Nanobody edits against an S24 family peptidase from Aliarcobacter butzleri

A phenylalanine on a strand near the C-terminus marks this site on the Aliarcobacter butzleri S24 family peptidase. Around it, aliphatic side chains mix with asparagines and charged residues. All structures and changes in binding described here are predicted by computation, not measured.

Target sequence, possibly a single domain: MGQFSVKKFNHLDQQPLIIDTQVLDYINSNYKYTELIKANGDSMYPFIHEDSLIFVDTSNKDINNKDVFVVNVNDELFIKQIIYQDNSFILKSFNSDYKDINVKADELFVIGRVKGVLNKI

Starting nanobody (VHH): EVQLVESGGGLVQAGGSLGLSCSASGLTFSTHLMGWYRQAPGKQREFVARILNDGETRYADTVKGRFTISRDNAKNTVYLQMNSLKPEDTAVYYCSSLSLLNDKYWGQGTLVTVSS

Co-folded model of the target and the binder:
Amino acid sequence: MGQFSVKKFNHLDQQPLIIDTQVLDYINSNYKYTELIKANGDSMYPFIHEDSLIFVDTSNKDINNKDVFVVNVNDELFIKQIIYQDNSFILKSFNSDYKDINVKADELFVIGRVKGVLNKI
Amino acid sequence: EVQLVESGGGLVQAGGSLGLSCSASGLTFSTHLMGWYRQAPGKQREFVARILNDGETRYADTVKGRFTISRDNAKNTVYLQMNSLKPEDTAVYYCSSLSLLNDKYWGQGTLVTVSS
């Protein structure tokens, strides 16, 4: 028997977004560690549109070459696929107009794994 | 309005210690990545330390083992404990905040001077 419950996501200067945890279960994101972010730019187009909302499971930081991750490099957050190679990371975009970004392994923080996207049409 | 206010800067002898703090307001502190940067005269601002909302930390190689970043989410405050200070640590230290929406905020800075 499922229990009705919700998770509230706060944004600076915006009304909270309230999501039924069944949505988080559907996308296999741990509700306790799910964060909501807004995509900046179009480097993951066509699968993630600019300004789309992205569900990130921050408890799932194990890198693999199939999934999309939110990572911190210096003062920026990126949404990319990650390839680990020769003690470094290659950040790859779905949009072929973007070149790969190489970062040293000690310069990258994994914030979490992207589990769901709300695209605007 | 987001505000980051540093305190604790001052003059200290080489080999000494100094604790910095940064109080944050106008933001949801528990979801921000917090950090410290420093800028010596005539140089570019450089990374010192970062702490994630879950407590994970990173340090510049030049300060590893000497500096400790920590946070108290109940007080909306991030700290930088600086030990074994060297004259080359002399700089204006800036508190930084990065929201999950990729918004960046900076404090006004606090001057740390390490004398020989």

Both chains are numbered sequentially, not by an antibody scheme. Every edit is to the binder and is made on the best design so far, initially the starting nanobody.

Trial 1. The edits are R58->Q in CDR2 and S99->Y in CDR3. R58 hydrogen-bonds to the backbone of target D106 and packs against target F109, while S99 only grazes target L77. Predicted binding is reduced. The variant has no reliable pose, so neither edit can be singled out.

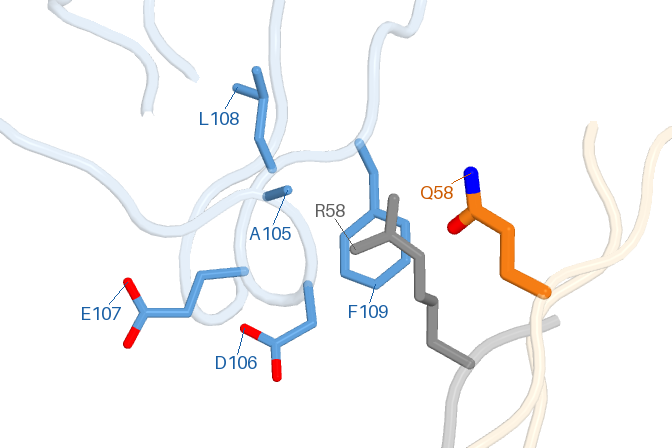
R58->Q near target D106, E107 and F109, with the old side chain gray, the new one orange and target residues blue. Only one of the repeated predictions is pictured each time, with dashes for its possible hydrogen bonds; the text follows the consensus of the predictions, so the two can differ.

Trial 2. R58->Y replaces the same arginine, and N102->Y replaces a CDR3 residue that rests on target L77 and hydrogen-bonds to its backbone. The variant is predicted to bind more weakly, and its placement is uncertain. Bulky rings may fit poorly where flexible or small side chains meet the target backbone.

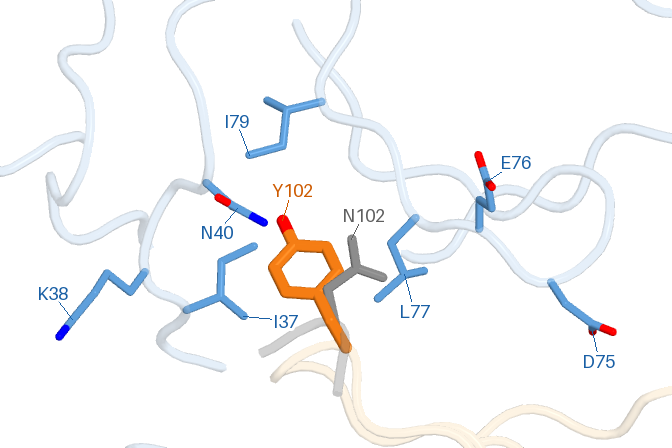
N102->Y near target D75, E76 and L77.

Trial 3. This trial combines L27->I in CDR1 with N102->S and K104->E in CDR3. L27 has no persistent contact, N102 holds target L77, and K104 lies against target D75. The edits are expected to reduce affinity. No dependable pose emerges, but a glutamate beside an aspartate suggests charge repulsion.

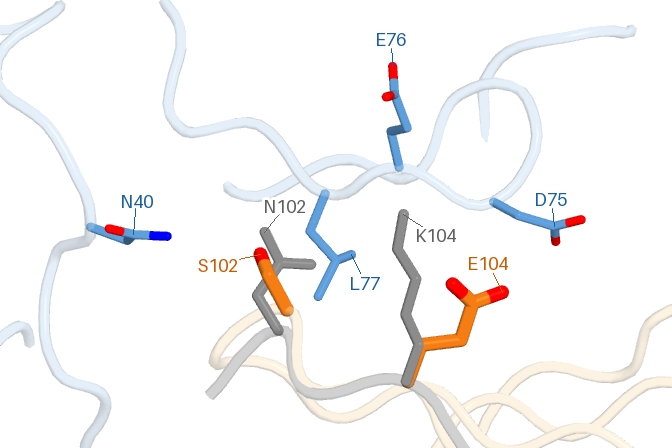
N102->S and K104->E near target D75, E76 and L77.

Trial 4. L100->W enlarges a CDR3 leucine lying on the strand that carries target E35 and I37, and K104->R changes the neighbor of target D75. Predicted binding is reduced, with no well-defined complex. Arginine keeps the positive charge, so the indole's bulk is the likelier cause, though it is not tested alone.

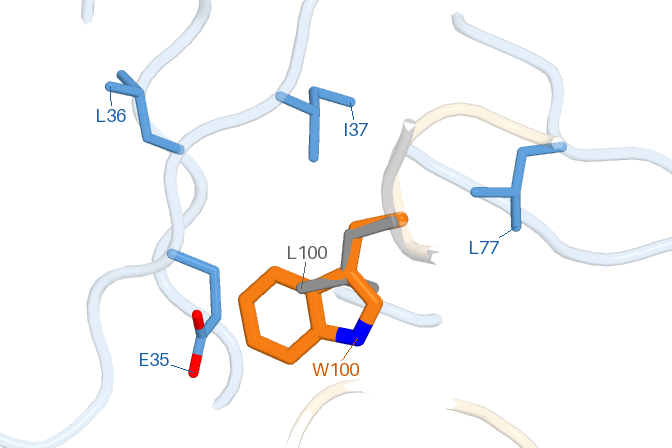
L100->W, laid onto the earlier design's pose, near target E35, I37 and L77.

Trial 5. The edits are L33->Y in CDR1 and R50->K in CDR2. L33 packs against target N72 and I111, and R50 touches target N74 and hydrogen-bonds to its backbone. This pair is predicted to bind more weakly and cannot be placed reliably. Tyrosine may be too large for the leucine's space.

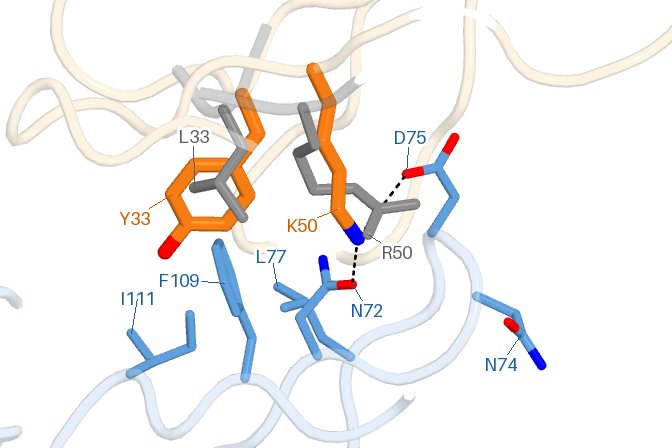
R50->K and L33->Y near target N72, N74, F109 and I111.

Trial 6. R58->K, L100->I and Y105->W are made together. R58 meets target D106 and F109, L100 covers target E35 and I37, and Y105 in CDR3 has no lasting contact. Although each edit is conservative, predicted binding is reduced. With the pose unresolved, no contact accounts for the loss.

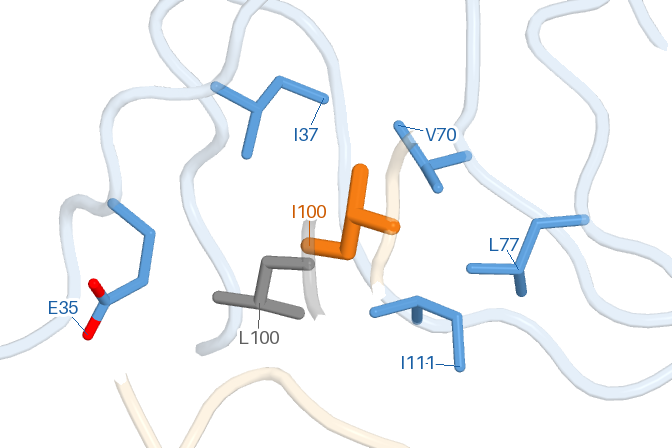
L100->I near target E35, I37 and V70.

Trial 7. L27->Y and Y105->M alter CDR1 and CDR3 residues that make no consistent contact with the target. The pair is expected to reduce affinity and yields no trustworthy pose. Contacts do not explain this, although these residues may help shape the loops.

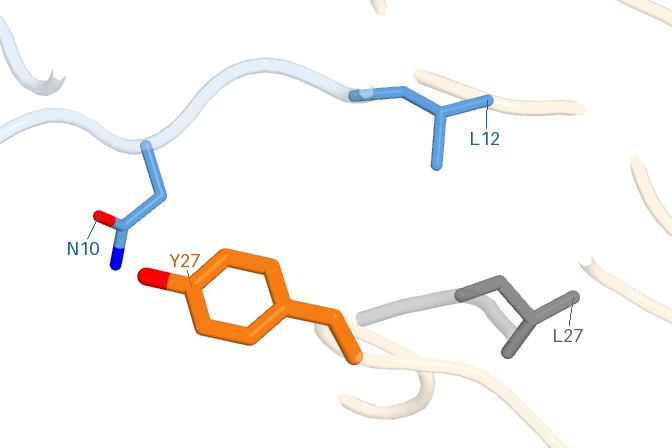
L27->Y, laid onto the earlier design's pose, near target N10 and L12.

Trial 8. R58->I replaces the hydrogen-bonding partner of target D106, and L100->A shortens the side chain over target E35 and I37. Predicted binding is reduced, and the pose is uncertain. Isoleucine's side chain cannot donate a hydrogen bond and alanine buries little surface, so either could contribute.

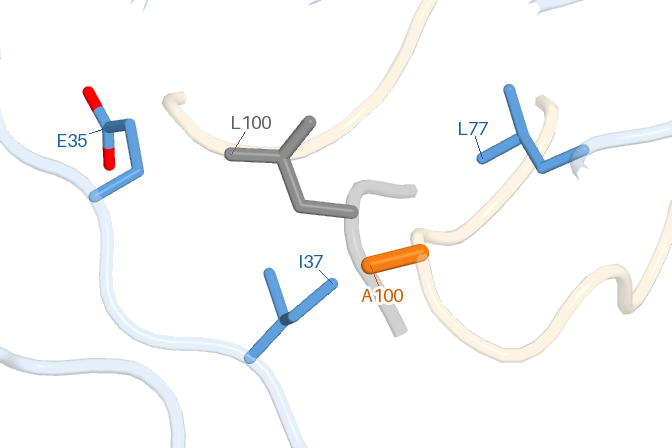
L100->A near target E35, I37 and L77.

Trial 9. The edits are L52->N in CDR2 and L101->N in CDR3. L52 packs against target F109 and I111, and L101 against target I37 and K38. Predicted binding is improved, and this variant becomes the best design so far. N52 only brushes target K61, V110 and I111, whereas N101 hydrogen-bonds to the backbone of target H11 and K38. Exposed backbone probably suits an amide better than a leucine, though the edits are not separated.

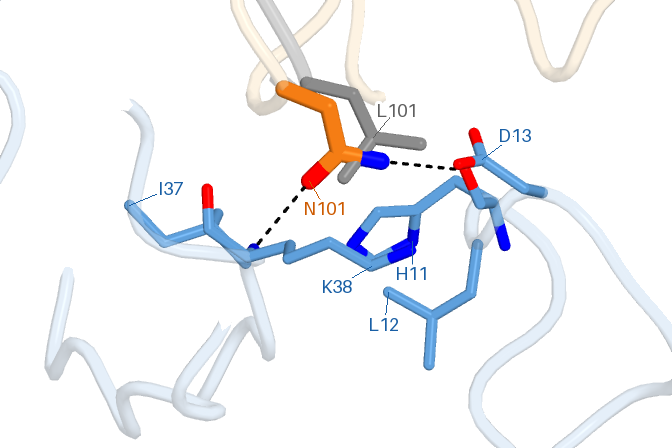
L101->N near target H11, I37 and K38.

Trial 10. S30->R in CDR1 is combined with R50->K and S99->Y. S30 has no stable contact, and S99 scarcely reaches target L77. R50 now hydrogen-bonds to target N72 and the N74 backbone and packs against N72 and F109. The combination is expected to enhance affinity and is carried forward. R30 hydrogen-bonds to the backbone of target K32 and forms a salt bridge with target E35. K50 retains the arginine's hydrogen bonds and F109 contact, and Y99 packs against target H11 and I37 while hydrogen-bonding to E35. Elsewhere, binder T31 gains target E35, and binder L33 trades target I111 for F109. Target K61 exchanges its salt bridge with binder E56 for a hydrogen bond with binder N53, and binder N101 loses its bond to target K38. Broader coverage around E35 plausibly outweighs the losses.

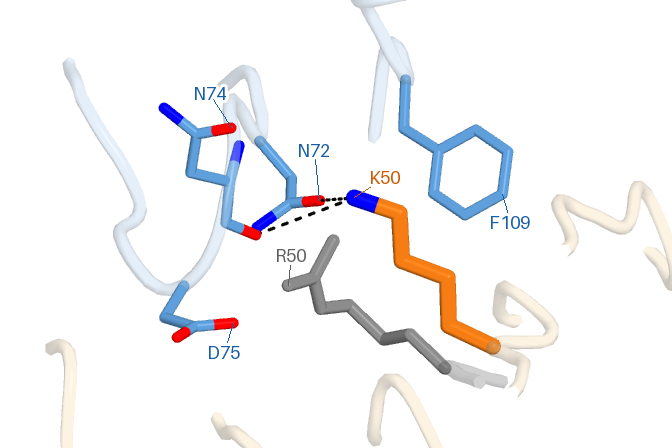
R50->K near target N72, N74 and F109.

Trial 11. R58->Q is paired with N102->G. R58 hydrogen-bonds to the backbone of target D106 and L108 and touches F109, while N102 holds target L77. The variant is predicted to bind more tightly, and both edits are kept. Q58 preserves the D106 bond and packs against target E107 and F109, but G102 has almost no contact with L77. Glutamine may fit more closely, or glycine may relax CDR3. Both Q58 and Y99 appeared in trial 1, so their value seems to depend on the other residues present.

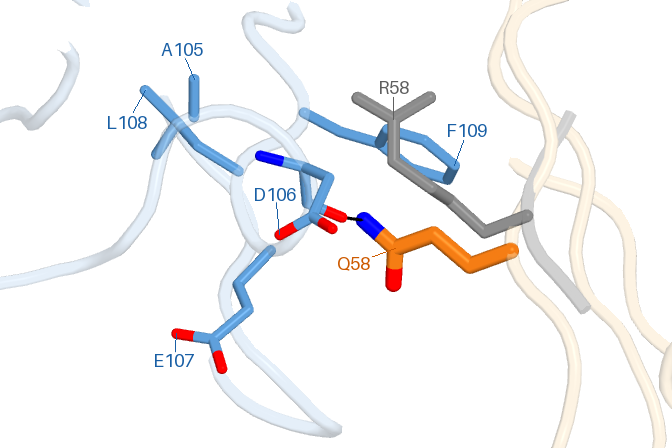
R58->Q near target D106, E107, L108 and F109.

Trial 12. K50->S shortens the residue that engages target N72, N74 and F109, and L98->S replaces a CDR3 leucine resting on target L77. Predicted binding is greatly reduced, and no credible pose remains. Serine probably lacks both the lysine's reach and the leucine's nonpolar surface.

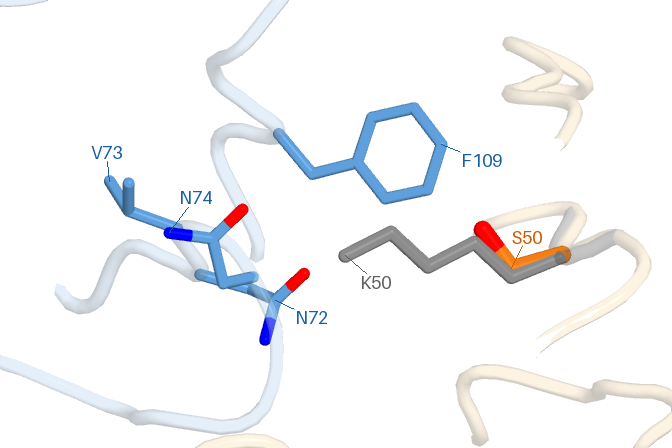
K50->S, laid onto the earlier design's pose, near target N72, N74 and F109.

Trial 13. The edits are K50->L and, also in CDR2, N53->T. K50 hydrogen-bonds to target N72 and the N74 backbone, and N53 to target K61 and the I111 backbone. The variant is predicted to bind far more weakly. Those bonds disappear, leaving L50 glancing off target N72 and N74, and T53 off target T58 and I111. The pose shifts, and binder L33 and N52 lose target F109. Gains elsewhere, including a salt bridge from binder R30 to target E35, apparently cannot replace the polar anchors.

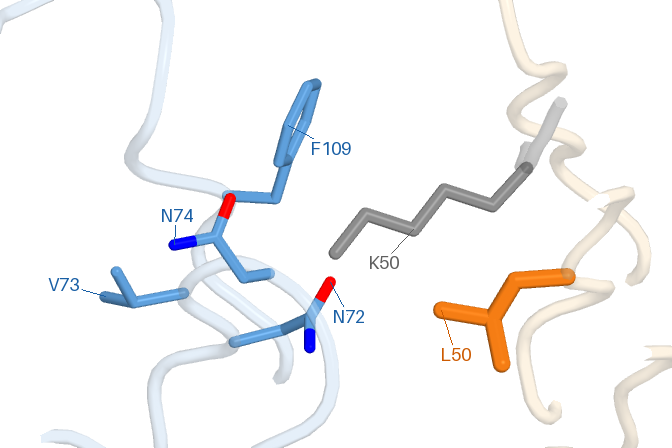
K50->L near target N72, N74 and F109.

Trial 14. Q58->R restores the original arginine, and N101->T changes a residue now resting on target I37. Q58 contacts target D106, E107 and F109. These edits are expected to reduce affinity. R58 regains its bond to the target L108 backbone but loses E107, T101 stays on I37, and binder L100 picks up target V70. The contacts do not clearly explain the decline, though it is consistent with a preference for glutamine in this design.

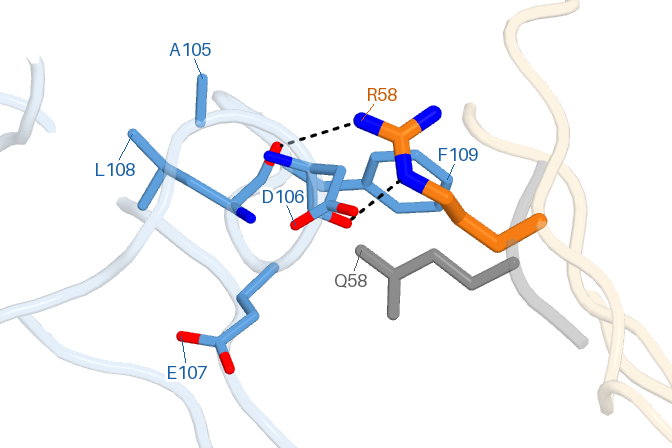
Q58->R near target D106, E107, L108 and F109.

Trial 15. K50->V and E56->W change CDR2 residues that both touch target F109, with K50 also bonding to target N72 and N74. Predicted binding is sharply reduced, and the complex is poorly defined. Valine cannot make the lysine's hydrogen bonds, and tryptophan may crowd F109.

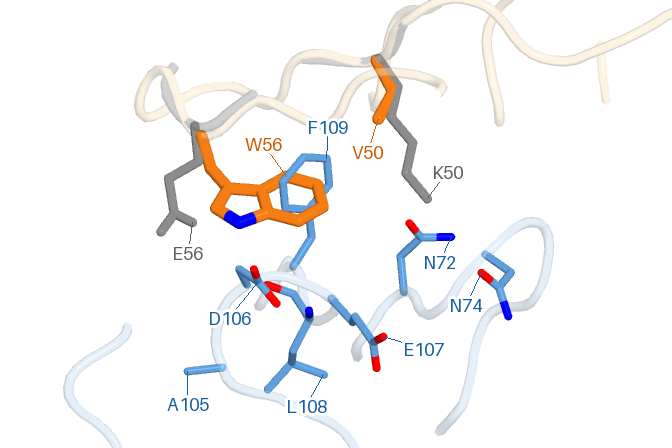
E56->W and K50->V, laid onto the earlier design's pose, near target N72, N74 and F109.

Trial 16. The edits are L33->T and N52->M. L33 packs against target N72 and F109, while N52 now touches F109 and hydrogen-bonds to the backbone of target V110. Much weaker binding is predicted, without a reliable pose. Threonine offers less nonpolar surface and methionine lacks the amide, so both may loosen the hold around F109.

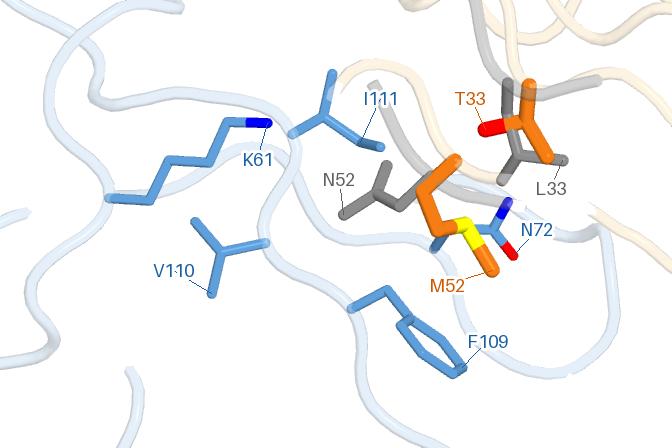
N52->M and L33->T near target N72, F109, V110 and I111.

The best design overall comes from trial 11 and carries S30->R, R50->K, L52->N, R58->Q, S99->Y, L101->N and N102->G. It is predicted to bind far more tightly than the starting nanobody, with moderate confidence in the modelled interface.

Final sequence: EVQLVESGGGLVQAGGSLGLSCSASGLTFRTHLMGWYRQAPGKQREFVAKINNDGETQYADTVKGRFTISRDNAKNTVYLQMNSLKPEDTAVYYCSSLYLNGDKYWGQGTLVTVSS

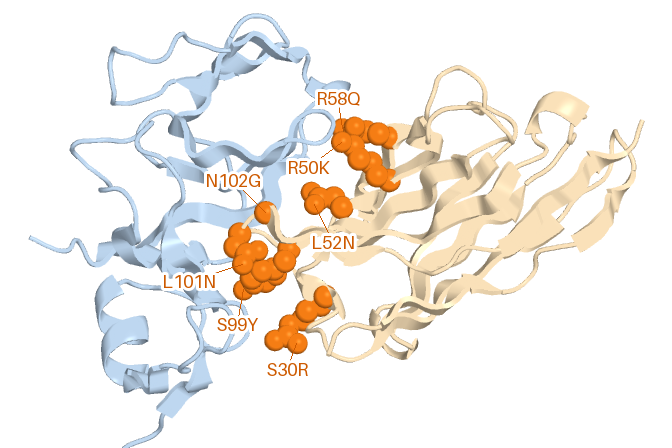
The whole final complex, with the target pale blue, the binder pale orange and side chains that differ from the start as orange spheres.

The predictions favor a binder that surrounds target F109 with L33, K50, N52, E56 and Q58 while hydrogen-bonding to the nearby backbone. Binder position 50 appears to need a long donor that reaches target N72 and N74. Amides at binder positions 52, 53 and 58 suit the backbone of target V110, I111 and D106, respectively. Around target E35 and I37, the favored binder residues are tyrosine at 99, leucine at 100 and asparagine at 101, with R30 reaching target K32. Binder L98 covers target L77, and complementary charges pair binder D54 with target K61 and binder K104 with target D75.

The predictions disfavor short or nonpolar residues at binder position 50, an acid at 104, and replacement of the leucines at 33, 98 and 100. Because every trial combines edits, these preferences are inferences that may change with the surrounding sequence.